# Varying a minibinder against a Planktothrix nucleoside phosphorylase domain

One target lysine stood out in the modelled binding site, where a binder loop met it with backbone hydrogen bonds and a salt bridge while a tryptophan lay alongside. It belonged to a nucleoside phosphorylase domain-containing protein from Planktothrix, paired here with a three-helix, 78-residue minibinder. All structures and binding effects below were predicted by a model, and experiments might show something different.

Target sequence: MQPFNFILVPQGQEYQAVIRGLQKIQSSFMQVIPIPIGSQSLTVYLQELLTSDAVKSQSSIQVLVLGLCGSLSPDLHIGDIVIYKNCLPLISPGASQHCCDIDLTLALHQHFIPAHLVCGLTSEQVITTAVEKQKLGQRYSAEVVDMEGTIILELLTKVGIKVAMVRVVSDDCYQNLPDLTTVIDTNGQLKKLPLLKVMVQHPIQALQLIRSGLKSLHILQQVTQKLGTLTRV

Starting binder: SEEAAYIKAVKKMFEDFLKQFEKEEEDDEDAGDDDLDYYELEKDNLTEFINSFIDMEKNGISDDDSDEFWVFMYRFLQ

The two are predicted to dock like this:
Amino acid sequence: MQPFNFILVPQGQEYQAVIRGLQKIQSSFMQVIPIPIGSQSLTVYLQELLTSDAVKSQSSIQVLVLGLCGSLSPDLHIGDIVIYKNCLPLISPGASQHCCDIDLTLALHQHFIPAHLVCGLTSEQVITTAVEKQKLGQRYSAEVVDMEGTIILELLTKVGIKVAMVRVVSDDCYQNLPDLTTVIDTNGQLKKLPLLKVMVQHPIQALQLIRSGLKSLHILQQVTQKLGTLTRV
Amino acid sequence: SEEAAYIKAVKKMFEDFLKQFEKEEEDDEDAGDDDLDYYELEKDNLTEFINSFIDMEKNGISDDDSDEFWVFMYRFLQ
């Protein structure tokens, strides 16, 4: 019997992969909560969730975060399973790091051998080039990048919730898609028609990116299935 | 229009990719249960992308960022 009360997972295809994984293990004991995309929407959502009767009525809440991440390290490849030790905010370099629960993290690491223990970097902006990914990894001593980690850890740990985080690498630190880098505006938003133009101009690169994303979603489904054999710590 | 031409071209790319993937599934004589689940998941996702582009052919590119194709691409351009 696994130790988590809730699974938090980004809405959309990550959520669907987790739901498919849970259906295969004959278990519906965990409540899976899709979380919104974007730091502001996520912050508001989590603040409301933490004041809800479902959360306030429970003691000793333990939360697992599942999802995908990008690699900042040449040692981490697409499909690799990573387990977070902690997470750092990119924008606030003086801010305290936020740590995952050590007992839950070690239990997950023993369960998902050969998963990598990592430090994550949380960015609200897309990291678009291989050079920038590697530079950020070295500067912050972080191996992966995500868009939710510090927000979740800060809000949940403040109210005494124990958090662990497992992700699957969906993109590596060597991939440089120069034409795709022009499709993200200064606010980090996707320019839809320019994206389609780039995909037509570079169809092999575009399909390779999509295939690696789909592979990582399948591995996320498998990670979720393997939770059915995780024992309490 | 230019927009319509790109929508049609990308839809064709996904249709061709789905056909290639279906052929890979047929040719995989050693597929186990986990491999068959992988093929089914990828086919479902590609079908959803194609359906998004069928809708875009009729209605153009919308402002709705919640469509599965755009959410998927946003997550993987990071």
């Amino acid at each position: 019997m696994q130790p988590f009360n809730f699974i938090l997972v980004p809405q959309g295809q990550e959520y669907q992969a987790v739901i498919r994984g849970l259906q295969k293990i004959q278990s519906s004991f965990m409540q899976v909560i899709p979380i919104p995309i974007g730091s502001q929407s996520l912050t508001v959502y989590l603040q409301e969730l933490l004041t809800s009767d479902a959360v306030k009525s429970q003691s000793s809440i333990q939360v697992l975060v599942l999802g995908l991440c990008g690699s900042l390290s040449p040692d981490l490849h697409i499909g690799d399973i990573v387990i977070y030790k902690n997470c750092l905010p990119l924008i606030s370099p003086g801010a305290s790091q936020h740590c995952c629960d050590i007992d839950l993290t070690l239990a997950l690491h023993q369960h998902f051998i050969p998963a990598h223990l990592v430090c994550g970097l949380t960015s609200e902006q897309v990291i678009t080039t291989a050079v920038e990914k590697q530079k950020l990894g070295q500067r912050y001593s972080a191996e992966v990048v995500d868009m939710e980690g510090t927000i979740i850890l800060e809000l949940l740990t403040k109210v005494g919730i124990k958090v662990a985080m497992v992700r699957v690498v969906s993109d590596d630190c060597y991939q440089n898609l120069p034409d795709l880098t022009t499709v993200i505006d200064t606010n980090g938003q996707l320019k839809k028609l320019p994206l389609l133009k780039v995909m037509v101009q570079h169809p092999i690169q575009a399909l390779q990116l999509i295939r690696s994303g789909l592979k990582s979603l399948h591995i996320l489904q498998q990670v979720t299935q393997k939770l059915g054999t995780l024992t309490r710590v | 229009s230019e927009e319509a031409a790109y929508i049609k071209a990308v839809k064709k790319m996904f249709e061709d990719f789905l056909k290639q993937f279906e052929k890979e599934e047929e040719d995989d004589e050693d597929a186990g249960d986990d491999d068959l689940d992988y093929y089914e998941l990828e086919k479902d996702n590609l079908t959803e992308f194609i359906n998004s582009f069928i809708d875009m052919e009729k209605n153009g590119i919308s402002d709705d960022d919640s469509d599965e194709f755009w959410v998927f691409m946003y997550r993987f351009l990071q």

Each round mutated the best design so far, called the incumbent, and was compared with it.

## Round 1: E3H

Binder Glu3, in helix 1, rested against target Leu193 before becoming histidine. The variant underperformed the starting design by a wide margin in silico and was dropped. It could not be placed reliably on the target, so no contacts explained the loss.

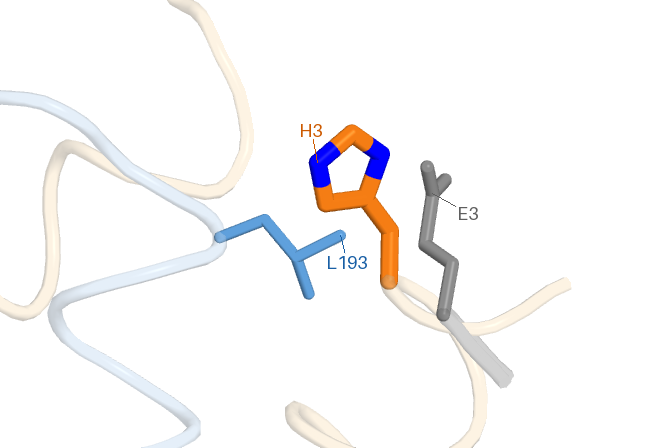
E3H laid onto the earlier pose near target Leu193, with the old side chain gray, the new one orange and the target blue. These views use one predicted model apiece and draw its polar contacts as dashes; the text counts only contacts that most of the models share.

## Round 2: D37Y

Tyrosine replaced Asp37 in binder helix 2, which had formed a salt bridge with target Lys24. This mutation also underperformed severely in silico, and the starting design stayed. The binding position became uncertain. Losing the charge pair was a possible contributor, but the cause remained unresolved.

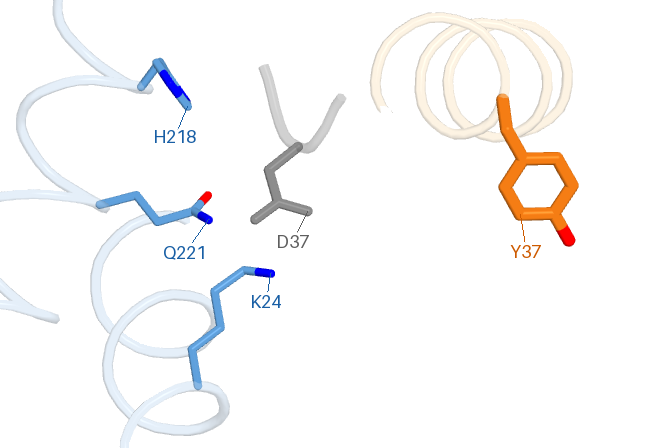
D37Y superimposed on the earlier pose, with target Lys24, His218 and Gln221.

## Round 3: F72T

In binder helix 3, Phe72 touched target Gln13, Ile210, Gly213, Leu214 and Leu217. With threonine there, the design outperformed the incumbent in silico and replaced it. Thr72 reached only Gln13, while binder Phe76 picked up Ile210. The two rings, a helical turn apart, may have been competing for one patch.

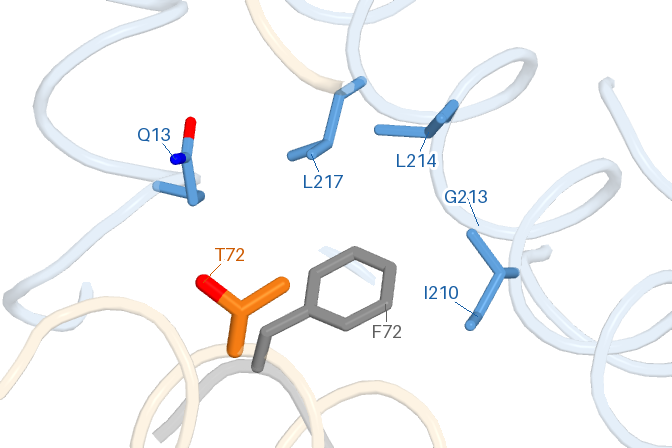
F72T beside target Gln13, Ile210, Gly213, Leu214 and Leu217.

## Round 4: F14L

Phe14 of binder helix 1, which lay against target Met199 and Ile210, became leucine. The mutation outperformed the incumbent in silico and was carried forward with F72T. Leu14 only grazed Ile210, but binder Leu77 gained contact with target Val126 and Leu180. A smaller hydrophobic side chain perhaps let helix 3 settle more comfortably.

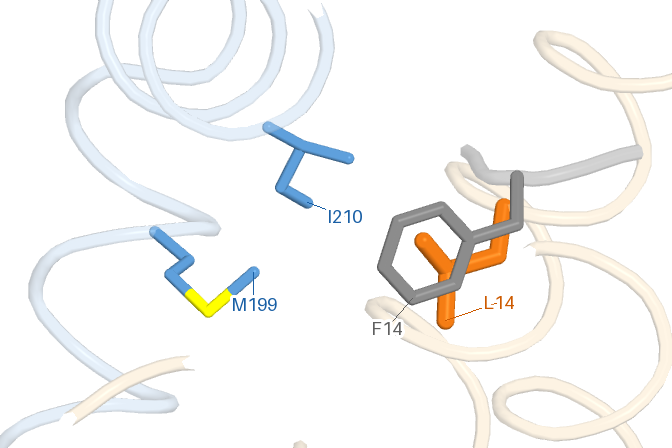
F14L with target Met199 and Ile210.

## Round 5: F76L

Leucine next replaced binder Phe76, whose ring spanned target Leu68, Leu209, Ile210, Gly213, Leu214 and Leu217. In silico the variant underperformed, and it was set aside. Leu76 kept only Leu209 and Gly213, and binder Gln78 lost its hydrogen bond to the target's Leu68 backbone. With threonine already at 72, this hydrophobic patch was probably underfilled.

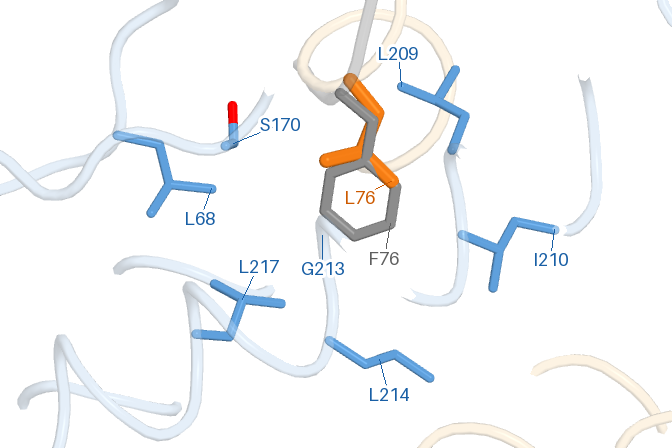
F76L among target Leu68, Leu209, Ile210, Gly213, Leu214 and Leu217.

## Round 6: E68P/T72F/F76L

Three mutations arrived together in binder helix 3. Glu68 had hydrogen-bonded to target Gln13, Thr72 had touched the same residue, and Phe76 had covered the hydrophobic patch. The combination matched the incumbent in silico and was not kept.

Phe72 reclaimed target Ile210, Gly213, Leu214 and Leu217, Leu76 met Leu209 and Gly213, and Pro68 scarcely reached Gln13. The restored ring plausibly compensated for the smaller residue at 76, although the proline's effect could not be separated.

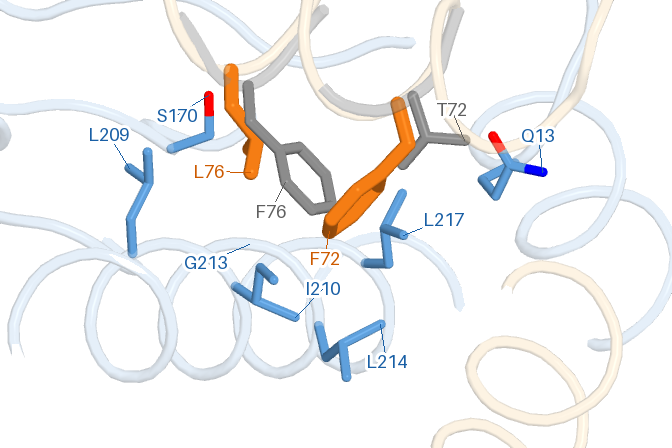
T72F/F76L with target Gln13, Leu209, Ile210, Gly213, Leu214 and Leu217.

## Round 7: R75N

Binder Arg75, in helix 3, formed salt bridges with target Glu14 and Glu148, touched Pro10 and Ile37, and sat near the like-charged Arg167. Asparagine in its place underperformed in silico, so arginine remained. Asn75 hydrogen-bonded to the backbone of target Gln11 but lost the salt bridges. Reaching the glutamates apparently mattered more than escaping Arg167.

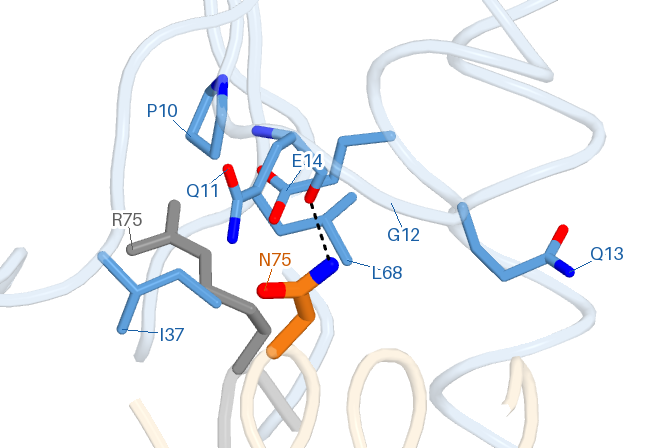
R75N near target Pro10, Gln11, Glu14 and Ile37.

## Round 8: E3I

Binder Glu3, by now only brushing target Leu193, was changed to isoleucine. The result underperformed in silico and was discarded. Ile3 nestled against Leu193 and Leu196, yet contacts disappeared elsewhere, including the salt bridge from binder Asp65 to target Lys192. Since histidine had also fared poorly, a negative charge may have suited this helix start, near a lysine-bearing stretch of the target.

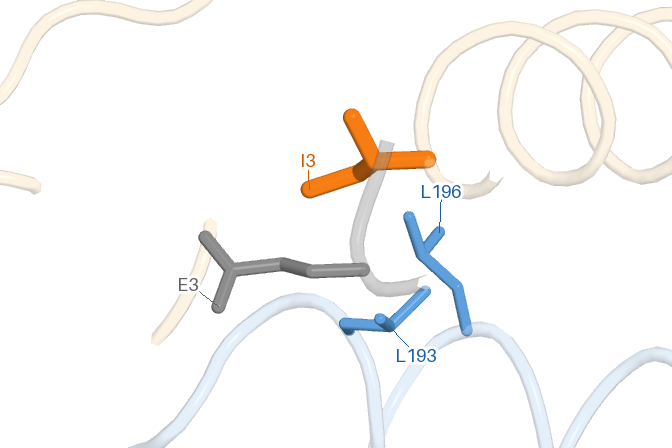
E3I beside target Leu193 and Leu196.

## Round 9: W70F

Phenylalanine replaced Trp70 of binder helix 3, which leaned on target Leu190, Lys192, Leu195 and Leu196. The two designs ran about level in silico, and the incumbent stayed. Phe70 kept the same partners, suggesting that a smaller aromatic ring covered this largely nonpolar surface adequately.

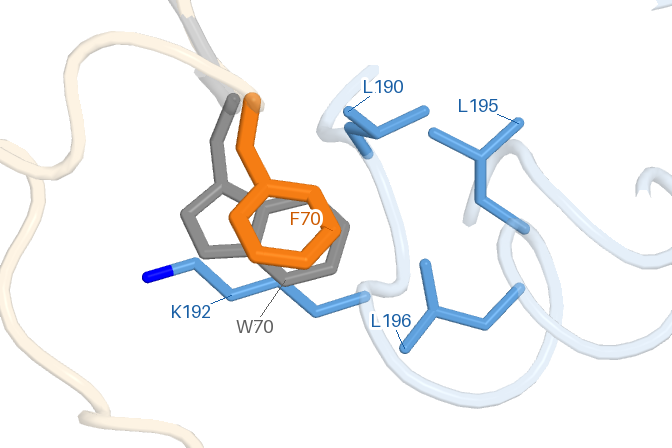
W70F against target Leu190, Lys192, Leu195 and Leu196.

## Round 10: W70D

The same binder tryptophan, set among those leucines and Lys192, then became aspartate. This variant underperformed heavily in silico and was rejected. Asp70 retained target Leu190 and Lys192 but lost Leu195 and Leu196. A short, charged group is costly to strip of water, and the neighboring lysine probably could not make up for that or for the lost packing.

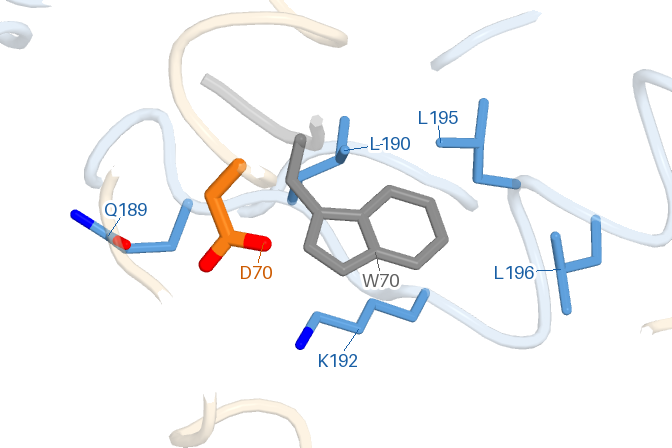
W70D with target Gln189, Leu190, Lys192, Leu195 and Leu196.

## Round 11: D65Y

Asp65, in the binder loop before helix 3, paired with target Lys192 until tyrosine replaced it. In silico, the mutation underperformed by a large margin, leaving the incumbent unchanged. Tyr65 touched target Leu190 and Lys192 and hydrogen-bonded to the Leu190 backbone. Those gains seemingly did not offset losing the salt bridge and more distant contacts made by binder Met13, Leu77 and Gln78.

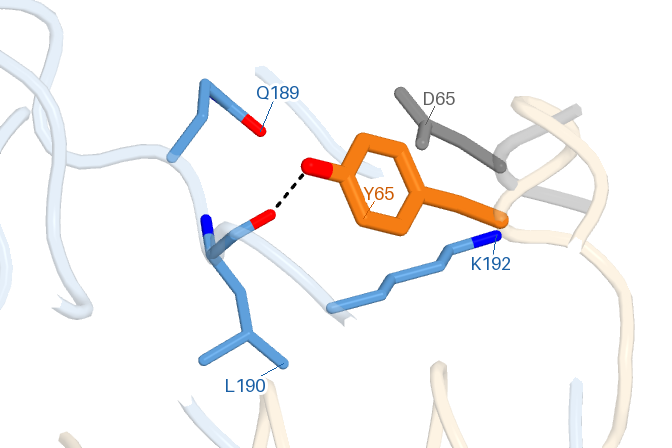
D65Y next to target Gln189, Leu190 and Lys192.

## Round 12: F17Y

This mutation added a hydroxyl to Phe17 in binder helix 1, a neighbor of target Leu207 and Arg211. Performance in silico was essentially unchanged, and phenylalanine was retained. Tyr17 preserved the packing and hydrogen-bonded to Arg211. Such a bond may have gained little, because water can satisfy the same groups.

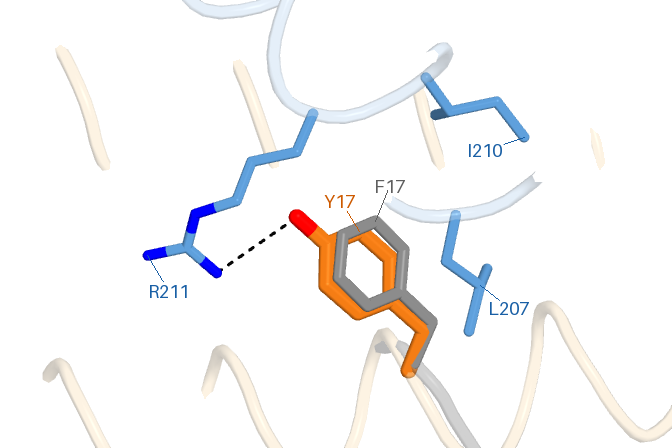
F17Y with target Leu207, Ile210 and Arg211.

## Round 13: F21V/T72F/F76L

Valine replaced Phe21 in binder helix 1, which had skimmed target Arg211. Alongside it, binder Thr72, touching target Gln13, became phenylalanine, and Phe76, on the hydrophobic patch, became leucine. Together they outperformed the incumbent in silico, and all were carried forward.

Val21 stayed marginal to the interface. Phe72 and Leu76 shared the patch as in round 6, now with a backbone hydrogen bond between Phe72 and Gln13, while binder Asp37 gained polar contacts with target Arg20 and His218. Relative to round 6, either adding Val21 or keeping Glu68 could have made the difference.

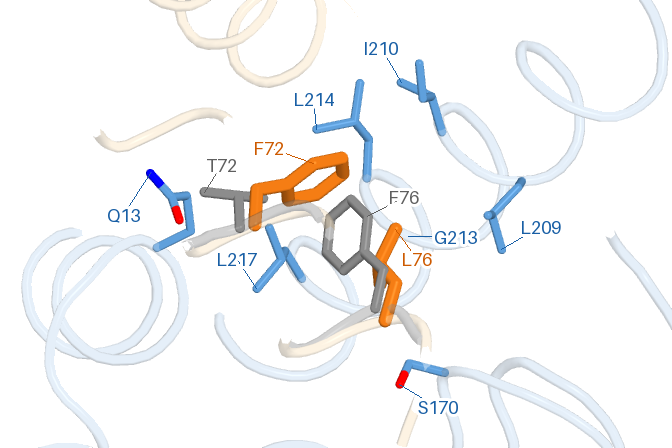
T72F/F76L facing target Gln13, Leu209, Ile210, Gly213, Leu214 and Leu217.

## Round 14: N45L

Asn45 of binder helix 2, in contact with target Leu214, became leucine. The variant roughly tied with the new incumbent in silico and was not adopted. Leu45 kept Leu214 and added Gln13, but binder Asp37 and Asp44 lost their salt bridges to target Arg20. The gains and losses may have cancelled.

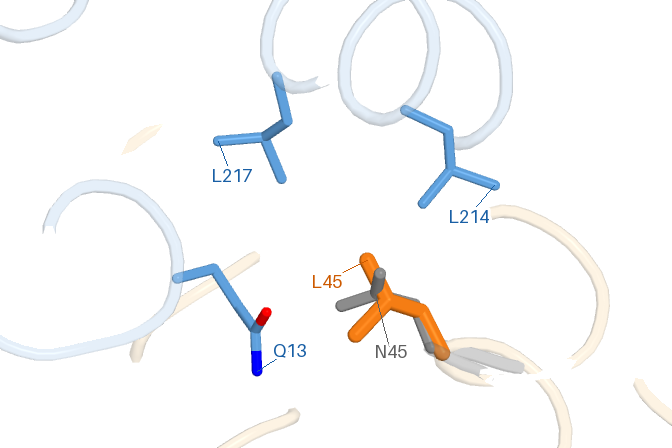
N45L near target Gln13, Leu214 and Leu217.

## Round 15: D37W

Tryptophan replaced binder Asp37, which now formed salt bridges with target Arg20 and Lys24 and hydrogen bonds with His218 and Gln221. It performed about equally in silico, so the incumbent held. Trp37 spread across target Gly21, Lys24, His218, Gln221, Gln222 and Gln225, apparently trading polar bonds for broad packing. Neither bulk nor lost charge alone therefore explained round 2, where tyrosine had entered a different background.

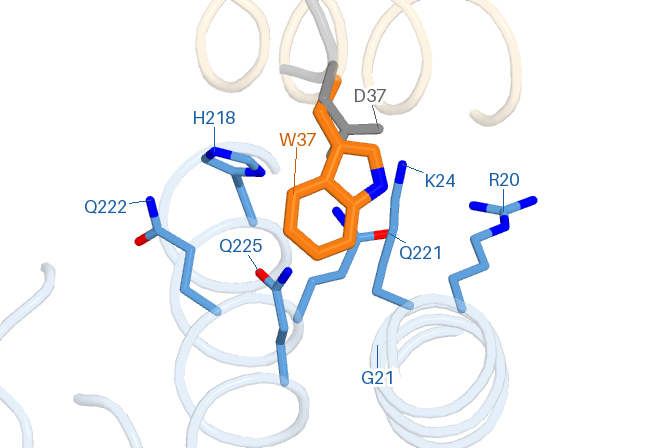
D37W among target Arg20, Gly21, Lys24, His218, Gln221, Gln222 and Gln225.

## The final design

The round 13 variant was best overall and far outperformed the start in silico. It carried F14L/F21V/F76L, with position 72 back at phenylalanine.

Final binder: SEEAAYIKAVKKMLEDFLKQVEKEEEDDEDAGDDDLDYYELEKDNLTEFINSFIDMEKNGISDDDSDEFWVFMYRLLQ

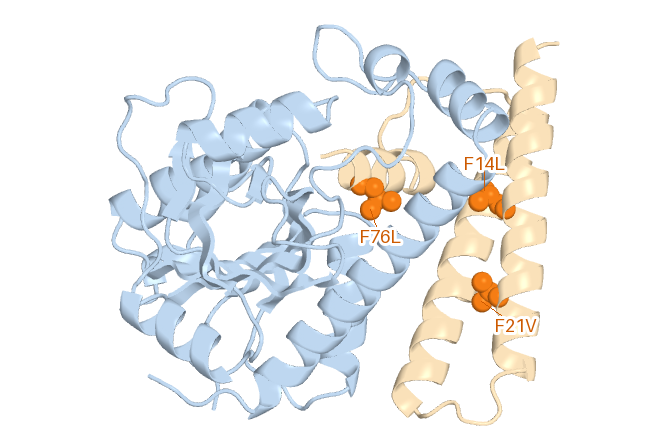
The final complex, with the target pale blue, the binder pale orange and side chains differing from the start as orange spheres.

## What this target wanted

The predictions favored a single phenylalanine across binder positions 72 and 76, covering the target helix around Ile210 and Gly213. Designs with both rings or neither fared worse, and the best combined Phe72 and Leu76 with Val21. Leucine was preferred to phenylalanine at 14. Position 70 called for an aromatic ring against target Leu195 and Leu196, with aspartate strongly disfavored.

The predictions also favored keeping the binder's charges at Arg75, facing target Glu14 and Glu148, at Asp65, facing Lys192, and at Glu3. Binder positions 17, 45 and 37 tolerated tyrosine, leucine and tryptophan respectively without gain, though tyrosine at 37 fared badly. The main trade to avoid was giving up Glu3 or Asp65 for extra local packing, which came with weaker predicted binding.